Shaping an antibody against the YTH domain of YTHDF2

A surface crowded with charged and polar groups is comfortable in water, and a binder that covers it must replace the hydrogen bonds it takes away. That is the problem posed by this site on the YTH domain of human YTH domain-containing family protein 2 (YTHDF2), where a helix bearing both acidic and basic side chains lies beside loops rich in aromatic rings.

The target sequence is: GRVFIIKSYSEDDIHRSIKYNIWCSTEHGNKRLDAAYRSMNGKGPVYLLFSVNGSGHFCGVAEMKSAVDYNTCAGVWSQDKWKGRFDVRWIFVKDVPNSQLRHIRLENNENKPVTNSRDTQEVPLEKAKQVLKII

The starting design is an antibody Fv: VH: QVQLVQSGAEVKKPGASVKVSCKASGYDFTDHSMHWVRQAPGQGLEWIGYISTLFGRAYYNQKFKNRVTMTRDTSTSTAYMELSRLRSEDTAVYYCARALQVSPLGALAFDIWGQGTTLTVSS VL: DIQMTQSPSSLSASVGDRVTITCKASQSIIYNDIDRLNWYQQKPGKAPKLLIYAASSLESGVPSRFSGSGSGTDFTLTISPVQAEDFATYYCQQMYGFRSTFGAGTKLELK

Predicted starting complex, target first:
Amino acid sequence: GRVFIIKSYSEDDIHRSIKYNIWCSTEHGNKRLDAAYRSMNGKGPVYLLFSVNGSGHFCGVAEMKSAVDYNTCAGVWSQDKWKGRFDVRWIFVKDVPNSQLRHIRLENNENKPVTNSRDTQEVPLEKAKQVLKII
Amino acid sequence: QVQLVQSGAEVKKPGASVKVSCKASGYDFTDHSMHWVRQAPGQGLEWIGYISTLFGRAYYNQKFKNRVTMTRDTSTSTAYMELSRLRSEDTAVYYCARALQVSPLGALAFDIWGQGTTLTVSS
Amino acid sequence: DIQMTQSPSSLSASVGDRVTITCKASQSIIYNDIDRLNWYQQKPGKAPKLLIYAASSLESGVPSRFSGSGSGTDFTLTISPVQAEDFATYYCQQMYGFRSTFGAGTKLELK
């Protein structure tokens, strides 16, 4: 499958995602994840590795369960002018310090640590296996 | 309907500790992080830190390094802030404030505040 | 730390006036294309009240005579026309990262 880093602005977004099994990224992020989901064509999962920006930790893993619906607001952010949402299934919630992951470097991101990723950074398959083994 | 109710005024001597409570009602407590802000007499607002009500992880203003502890009890929808080794300069009104996430991109603001807890530190 | 410089520290105005308060951040506070700047009103003996979030978005229940503008480092709160109940202290706040800071405040006194 394919694996992406999600950088949430706050822990409150993570709670709402867990409670309602939904997510929404920026317009650019939604397009990237939508393309990835559609490219799998049911042949494998798209996993999302969540970290709250600036927290020093990863906080869990979810599977993307639908394409992006660009015509719907997330509902739980209903005062929000942003449109687009997709379904997720949270696999687990676990607080994993960046120190346990910092040694894993991404060749598609200037060989920077996975812990230095921006939102919607794809993790190459072999590196994704290492990250998921630790998480 | 939505409200934050704080514990009552405290008078303490230098070197003591204080623990202020903030009870939330009218909303799902774990949907919103809780921040603490203080205001010394005649002064502006000073952010102390916050706690994730979901995860229980706290983040503090470095100024209060090793003197502040924030906790929460999800079963009673209550957040706590404890300040130790009190000094006269800690005399202030202490507020809890709910963070409202108003977009999926994280436009975070404090939409609901507690009534404040007055702390007086004097010998 | 991002420092928030607010000016003026105080000003006087009559009912009906247009008032402008500025707030400058020591560095850009845009994150994910959102200016992470909030404005609060505080009356004596009361907790602060949120007026504006994300630099220009008006909080529910706040009168439209309050408006916010600016981006990046320079921000403005405008009150027009000033009403008697607007007599208060106003604070800007950055929420760029996990470490929030407030401006020193601007006291609006009714002339």

All structures and binding effects described here come from computation, so experiments could tell a different story. Antibody residues carry the prefix H: for the heavy chain or L: for the light chain, and target residues carry none. Numbering runs sequentially along each chain.

At the start, CDR-H1 meets the helix at Asp12, His15 and Lys19, while CDR-H2 covers Glu11 and its surroundings. CDR-H3 reaches Asp13, Trp77 and Trp82, and the light chain rests against Tyr9 and the loop around Asn53. This design is the first running best.

The first variant changes H:aspartate 28 to threonine and H:phenylalanine 55 to leucine. H:Asp28, in CDR-H1, forms a salt bridge with Lys19, and H:Phe55, in CDR-H2, lies against Glu11, Ile14, Cys59 and Val93. Predicted binding is essentially unchanged, and the starting design stays. The variant cannot be placed reliably on the target, but the result suggests that the salt bridge is dispensable and that another hydrophobic side chain can stand in for the ring.

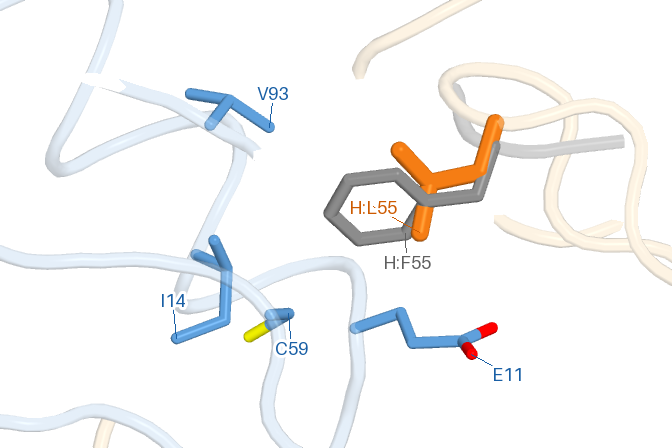
H:phenylalanine 55 to leucine is overlaid on the earlier pose near Glu11, Ile14, Cys59 and Val93, with the old side chain gray, the new one orange and target residues blue. Throughout, dashed lines are the polar contacts of just the one model drawn; the text follows the consensus of the predictions, so the two can differ.

The next mutation is H:arginine 57 to serine, in CDR-H2. The arginine leans on His57, hydrogen bonds to it and pairs with the charge of Asp95. Predicted binding is reduced. No dependable structure emerges, though a short, neutral serine probably cannot replace a long, positive side chain beside an acidic residue.

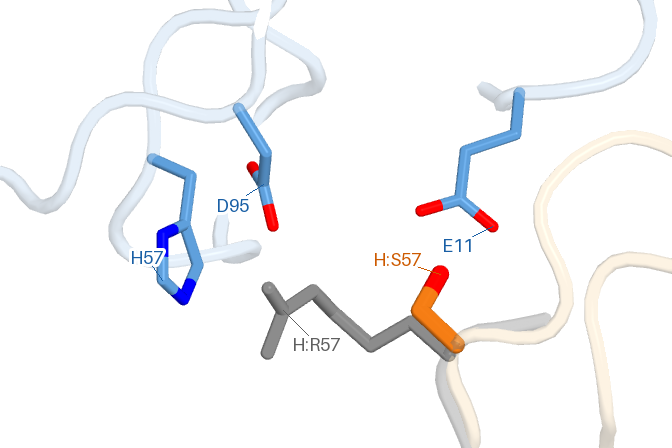
H:arginine 57 to serine is overlaid on the earlier pose beside Glu11, His57 and Asp95.

In CDR-H3, a variant combines H:serine 103 to valine with H:glycine 106 to tyrosine. The serine only grazes Asp13, Trp77 and Trp82, as the glycine does Tyr9 and Asp13. The pair reduces predicted binding, and the new contacts are uncertain. Added bulk or the loss of glycine's backbone freedom may disturb the loop, but neither mutation can be singled out.

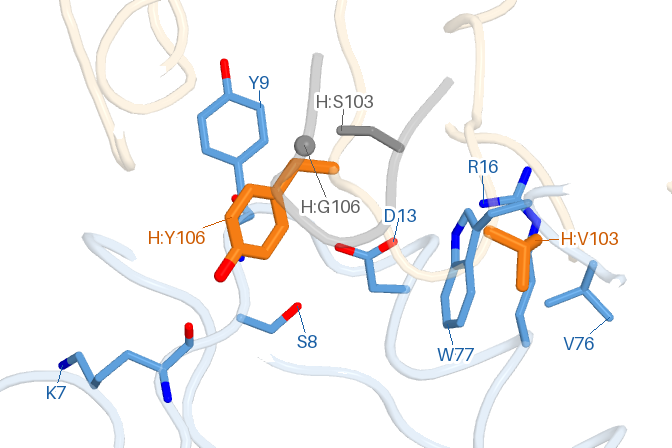
H:serine 103 to valine and H:glycine 106 to tyrosine are overlaid on the earlier pose near Tyr9, Asp13 and Trp77.

Another pairing is H:phenylalanine 55 to tyrosine, on the patch around Cys59 and Val93, and H:glycine 106 to tryptophan, at the fringe of Tyr9 and Asp13. The result is reduced predicted binding. Without a trustworthy pose, both a hydroxyl on a largely nonpolar patch and a bulky ring in CDR-H3 remain possible causes.

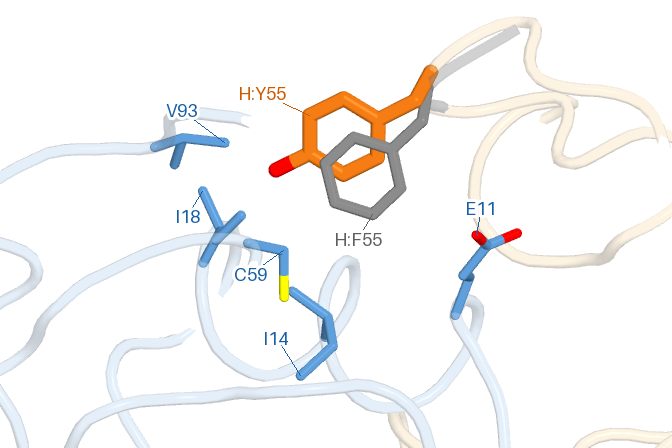
H:phenylalanine 55 to tyrosine is overlaid on the earlier pose among Glu11, Ile14, Ile18, Cys59 and Val93.

H:glutamine 101 to lysine is then tried with H:glycine 106 to tyrosine. The glutamine, in CDR-H3, hydrogen bonds to Asp13 and lies against it and Trp77, whereas the glycine hardly engages the target. Predicted binding is reduced, and the placement is unreliable. A lysine near an aspartate looks attractive, but any benefit may be outweighed by losing the glutamine's amide or the glycine.

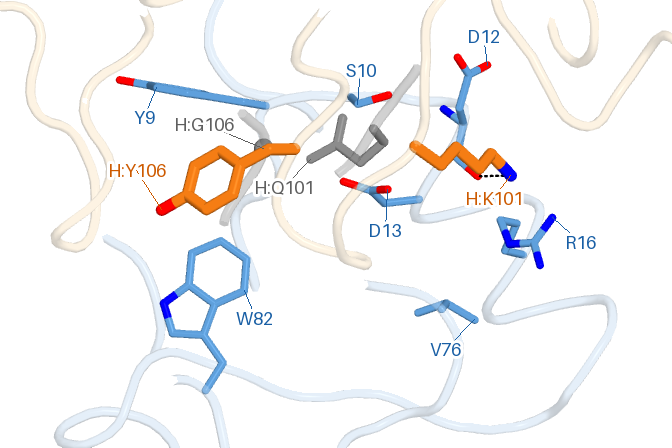
H:glutamine 101 to lysine and H:glycine 106 to tyrosine appear with Tyr9, Asp12, Asp13, Arg16 and Trp82.

The following variant takes H:tyrosine 50 to isoleucine and H:alanine 107 to aspartate. H:Tyr50, in CDR-H2, just brushes Glu11, and H:Ala107, in CDR-H3, has no lasting target contact. Together the mutations reduce predicted binding. The contacts do not explain this, and no clear pose is available, so the cost may lie within the antibody itself.

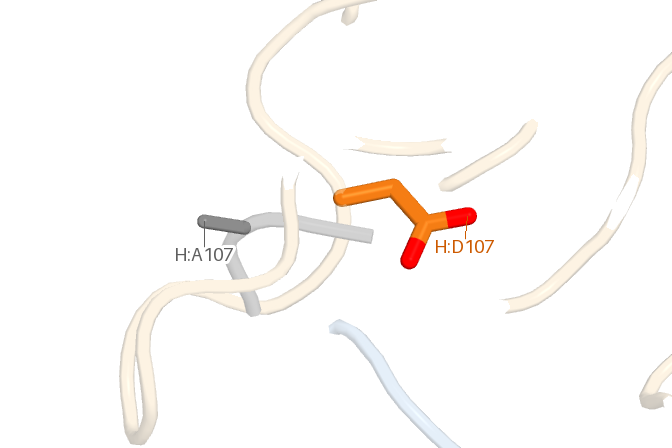
H:alanine 107 to aspartate is shown with no target residue near enough to draw.

Within CDR-H2, H:tyrosine 50 to tryptophan comes with H:arginine 57 to glutamine, altering a marginal neighbor of Glu11 and the partner of His57 and Asp95. Predicted binding is reduced here too, with the geometry unresolved. Glutamine can hydrogen bond but, like serine, lacks a charge, which fits a need for the salt bridge, although the tryptophan may contribute.

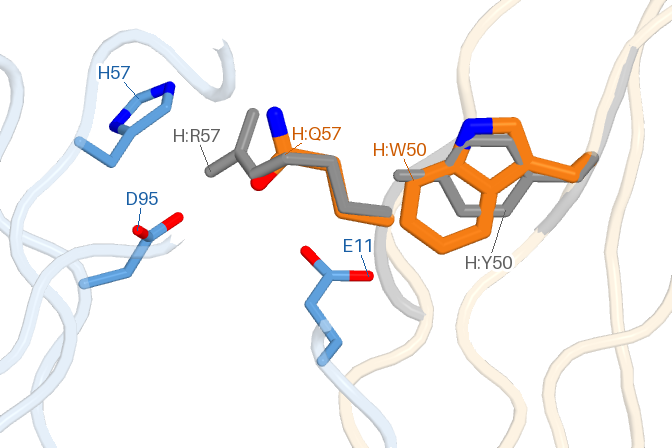
H:arginine 57 to glutamine and H:tyrosine 50 to tryptophan are overlaid on the earlier pose near Glu11, His57 and Asp95.

A variant spanning both chains changes H:aspartate 31 to serine and L:methionine 95 to leucine. The CDR-H1 aspartate touches and hydrogen bonds to His15 and forms a salt bridge with Lys19, while the CDR-L3 methionine makes no consistent contact. This combination has reduced predicted binding and no settled pose. Removing an acid from the basic end of the helix is a plausible cause, though it is not tested alone.

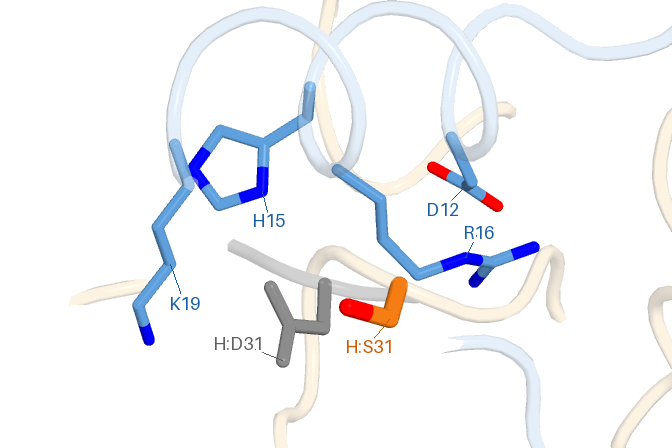
H:aspartate 31 to serine is shown beside Asp12, His15, Arg16 and Lys19.

Next comes H:leucine 108 to tyrosine, at a CDR-H3 position that only skims Asp12. Predicted binding is improved, and this variant becomes the running best. H:Tyr108 settles against Tyr9, Ser10, Asp12 and Asp13, hydrogen bonding to Ser10 and to both the side chain and backbone of Asp13. Elsewhere, H:Arg57 gains a salt bridge with Glu11, H:Gln101 a hydrogen bond to Arg16, and L:Phe98 a backbone hydrogen bond with Tyr9. Tyrosine probably suits this spot because its ring covers the start of the helix while its hydroxyl satisfies polar groups that leucine cannot.

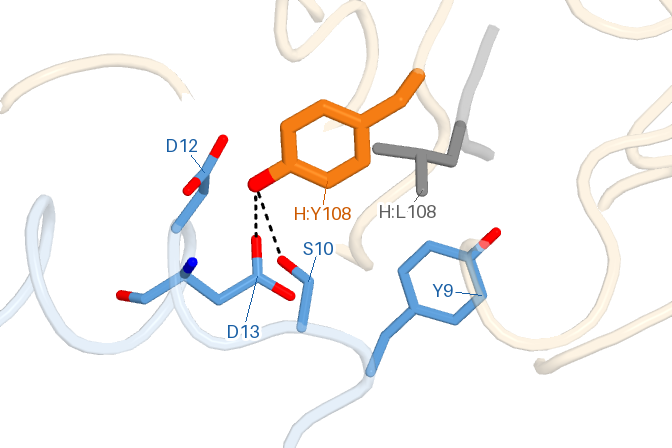
H:leucine 108 to tyrosine is shown with Tyr9, Ser10, Asp12 and Asp13.

On that background, H:threonine 53 to serine in CDR-H2 is paired with H:alanine 107 to valine in CDR-H3. Neither old residue keeps a contact with the target. The pair improves predicted binding, and both mutations are carried forward. H:Ser53 makes side-chain and backbone hydrogen bonds with Asp12, H:Leu54 gains packing against Glu11 and Ile14, and H:Phe55 against Cys59. Dropping a methyl group may let CDR-H2 sit closer. H:Val107 still has no stable contact, but it could help by shaping its own loop.

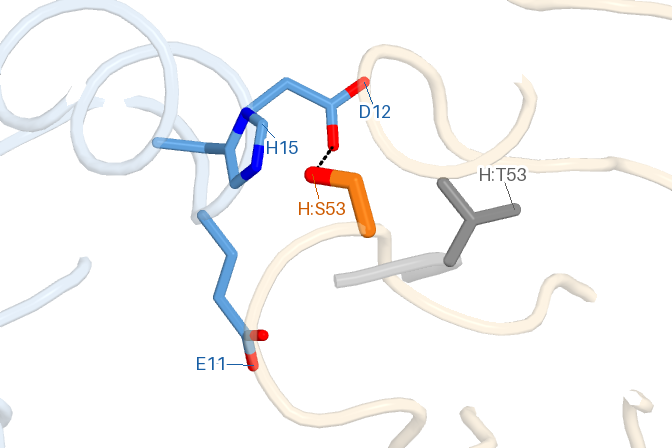
H:threonine 53 to serine appears beside Glu11, Asp12 and His15.

H:aspartate 28 to threonine now returns alone, replacing the residue that pairs with Lys19. Predicted binding is about the same, so the mutation is not kept. The threonine makes no regular contact. The lost salt bridge evidently adds little, perhaps because H:Asp31 also serves Lys19.

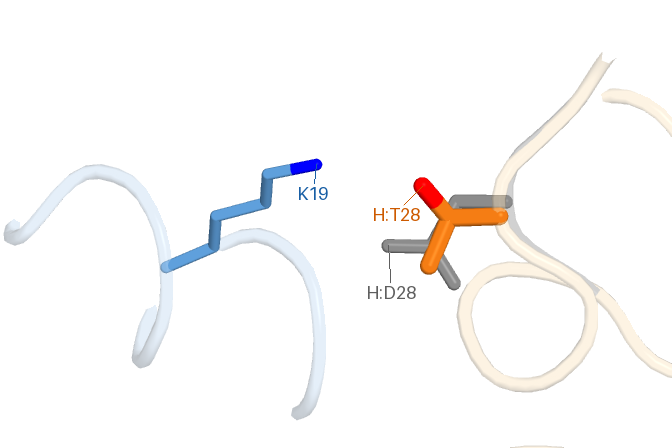
H:aspartate 28 to threonine is shown with Lys19.

The next variant joins H:phenylalanine 55 to lysine with H:glycine 106 to tryptophan. In the running best, the phenylalanine lies across Glu11, Cys59, Val93, Lys94 and Asp95, with a backbone hydrogen bond to Glu11, and the glycine lightly touches Tyr9 and Asp13. Predicted binding is reduced. The lysine offers only a salt bridge with Asp95, while the tryptophan meets Tyr9, Asp13, Trp23 and Ser25 and hydrogen bonds to Asp13. Meanwhile H:Ser53 loses a hydrogen bond to Asp12, and H:Leu54 comes away from Glu11 and Ile14. The new contacts apparently do not repay the loosening of CDR-H2, whichever mutation causes it.

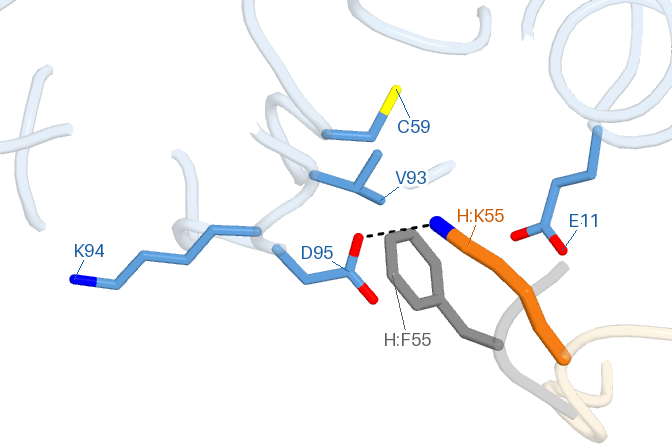
H:phenylalanine 55 to lysine is shown among Glu11, Cys59, Val93, Lys94 and Asp95.

In CDR-H1, the mutation H:serine 33 to arginine replaces a residue with backbone and side-chain hydrogen bonds to Asp12. Predicted binding is sharply reduced. No pose is reliable enough to show why, but a likely reading is that serine occupies a tight space where arginine cannot fit, however complementary its charge.

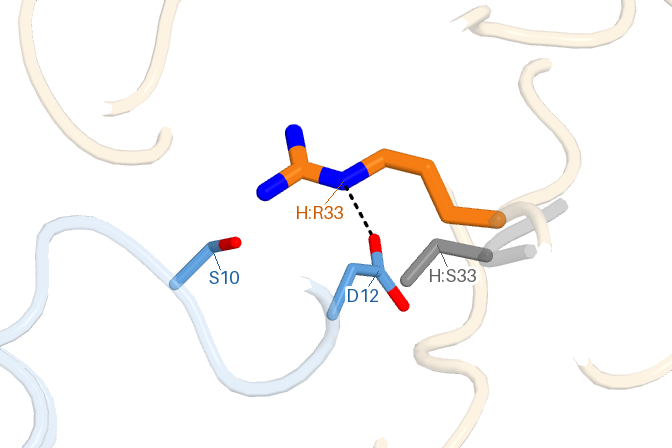
H:serine 33 to arginine appears near Ser10 and Asp12.

Another variant reverts H:serine 53 to threonine and changes H:tyrosine 108 to lysine. The serine hydrogen bonds to Asp12, and the tyrosine covers Tyr9, Ser10, Asp12 and Asp13. These changes reduce predicted binding. H:Lys108 forms a salt bridge with Asp12, but H:Thr53 disengages, H:Ser52 loses its hydrogen bond to Glu11, and H:Leu54 loses packing. Gains elsewhere, including backbone hydrogen bonds with Asp13 and Tyr9, do not compensate. A charge pair seems a poor exchange for the close fit of tyrosine and serine together.

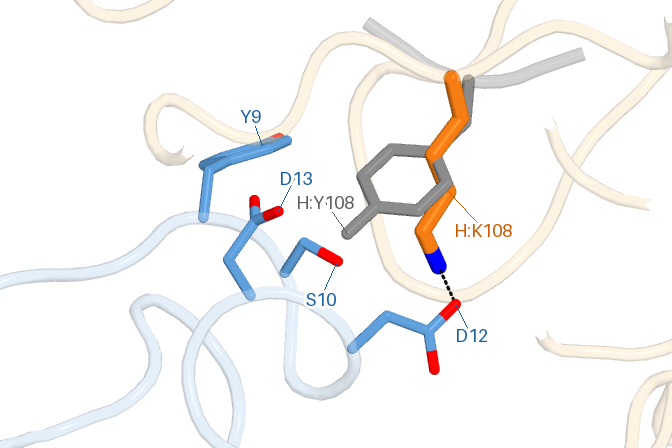
H:tyrosine 108 to lysine is shown with Tyr9, Ser10, Asp12 and Asp13.

H:serine 52 to glycine is then combined with L:isoleucine 29 to valine. The CDR-H2 serine touches and hydrogen bonds to Glu11, and the CDR-L1 isoleucine has no persistent contact. Predicted binding is improved, and both mutations enter the running best. H:Gly52 scarcely reaches Glu11 and L:Val29 remains unengaged, but H:Leu54 gains a backbone hydrogen bond with Glu11. Glycine may give the loop room to settle on the helix, though an indirect effect of the valine cannot be excluded.

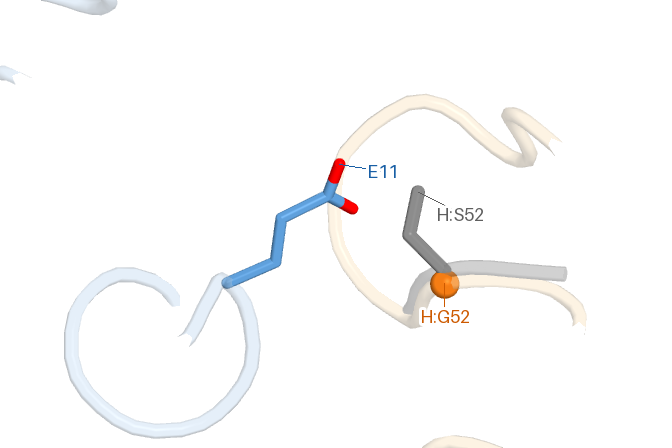
H:serine 52 to glycine is shown beside Glu11.

A further variant changes H:glycine 52 to histidine and H:proline 104 to phenylalanine. The glycine sits at the edge of Glu11, and the CDR-H3 proline rests on Trp77 and Asp80. A large reduction in predicted binding follows. The histidine contacts Glu11 and hydrogen bonds to Asp12, and the phenylalanine reaches Ile22, Trp23, Cys24, Ala74 and Trp77. However, the antibody shifts, gaining hydrogen bonds to Arg16 while H:Ser53 loses its bond to Asp12 and H:Leu54 its hold on Glu11. One or both rings probably push it out of a more favorable seat.

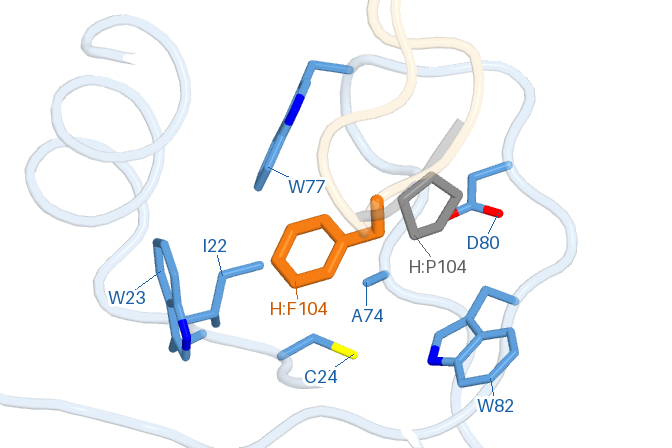
H:proline 104 to phenylalanine appears with Ile22, Trp23, Cys24, Ala74, Trp77, Asp80 and Trp82.

H:proline 104 to leucine is tried alone, again replacing the residue on Trp77 and Asp80. It leaves predicted binding effectively unchanged, and the proline stays. The leucine lies against Arg16, Ile22 and Ala74 instead, apparently trading one patch for another of similar worth.

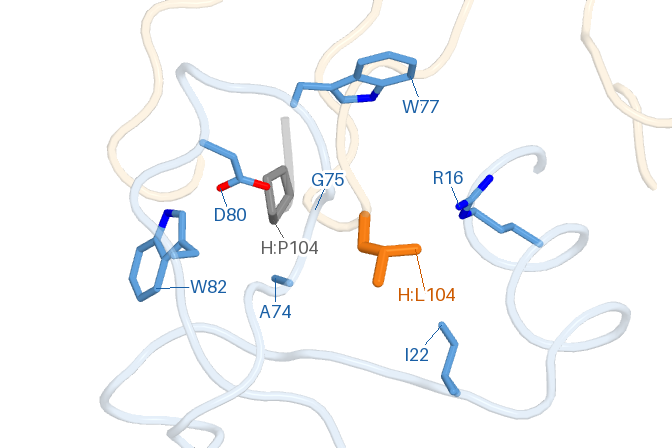
H:proline 104 to leucine is shown near Arg16, Ile22, Ala74, Trp77 and Asp80.

The overall best design carries H:serine 52 to glycine, H:threonine 53 to serine, H:alanine 107 to valine, H:leucine 108 to tyrosine and L:isoleucine 29 to valine. Its predicted binding is greatly improved over the start, and its interface is modelled with moderate confidence.

Its sequence is: VH: QVQLVQSGAEVKKPGASVKVSCKASGYDFTDHSMHWVRQAPGQGLEWIGYIGSLFGRAYYNQKFKNRVTMTRDTSTSTAYMELSRLRSEDTAVYYCARALQVSPLGVYAFDIWGQGTTLTVSS VL: DIQMTQSPSSLSASVGDRVTITCKASQSVIYNDIDRLNWYQQKPGKAPKLLIYAASSLESGVPSRFSGSGSGTDFTLTISPVQAEDFATYYCQQMYGFRSTFGAGTKLELK

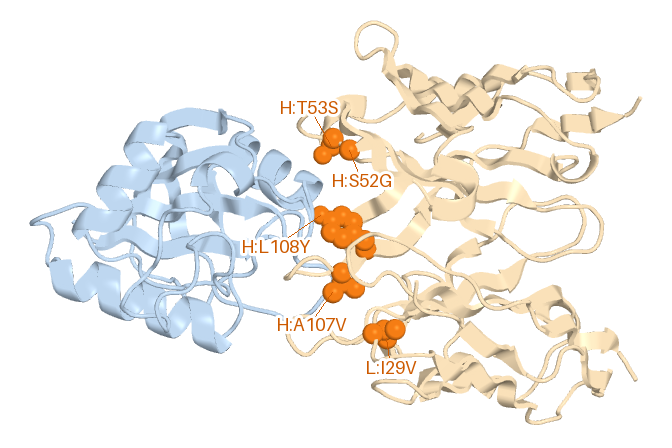
The whole final complex shows the target in pale blue and the antibody in pale orange, with side chains that differ from the start as orange spheres.

Against this target, the predictions favor a close, hydrogen-bonded fit around Tyr9 through Asp13. The clearest preference is tyrosine at H:108, the only mutation shown to improve predicted binding on its own. Small residues are favored facing Glu11 and Asp12: serine at H:33 and, on the evidence of paired mutations, glycine at H:52 and serine at H:53. Around them, the favored interface keeps hydrophobic side chains at H:54 and H:55 over Ile14, Cys59 and Val93, arginine at H:57 between Glu11 and Asp95, and probably aspartate at H:31 and glutamine at H:101. The rings of L:Tyr31 and L:Phe98 cover Tyr9, although alternatives there are untested.

The predictions tolerate threonine at H:28 and leucine at H:104. They disfavor removing the charge at H:57 and placing arginine at H:33, and variants with large rings at H:52 or H:106 fare poorly, though always alongside another mutation. Adding a positive charge near the acidic residues improves predicted binding in none of these variants, and extra contacts appear to be a bad trade when they loosen CDR-H2 from the helix.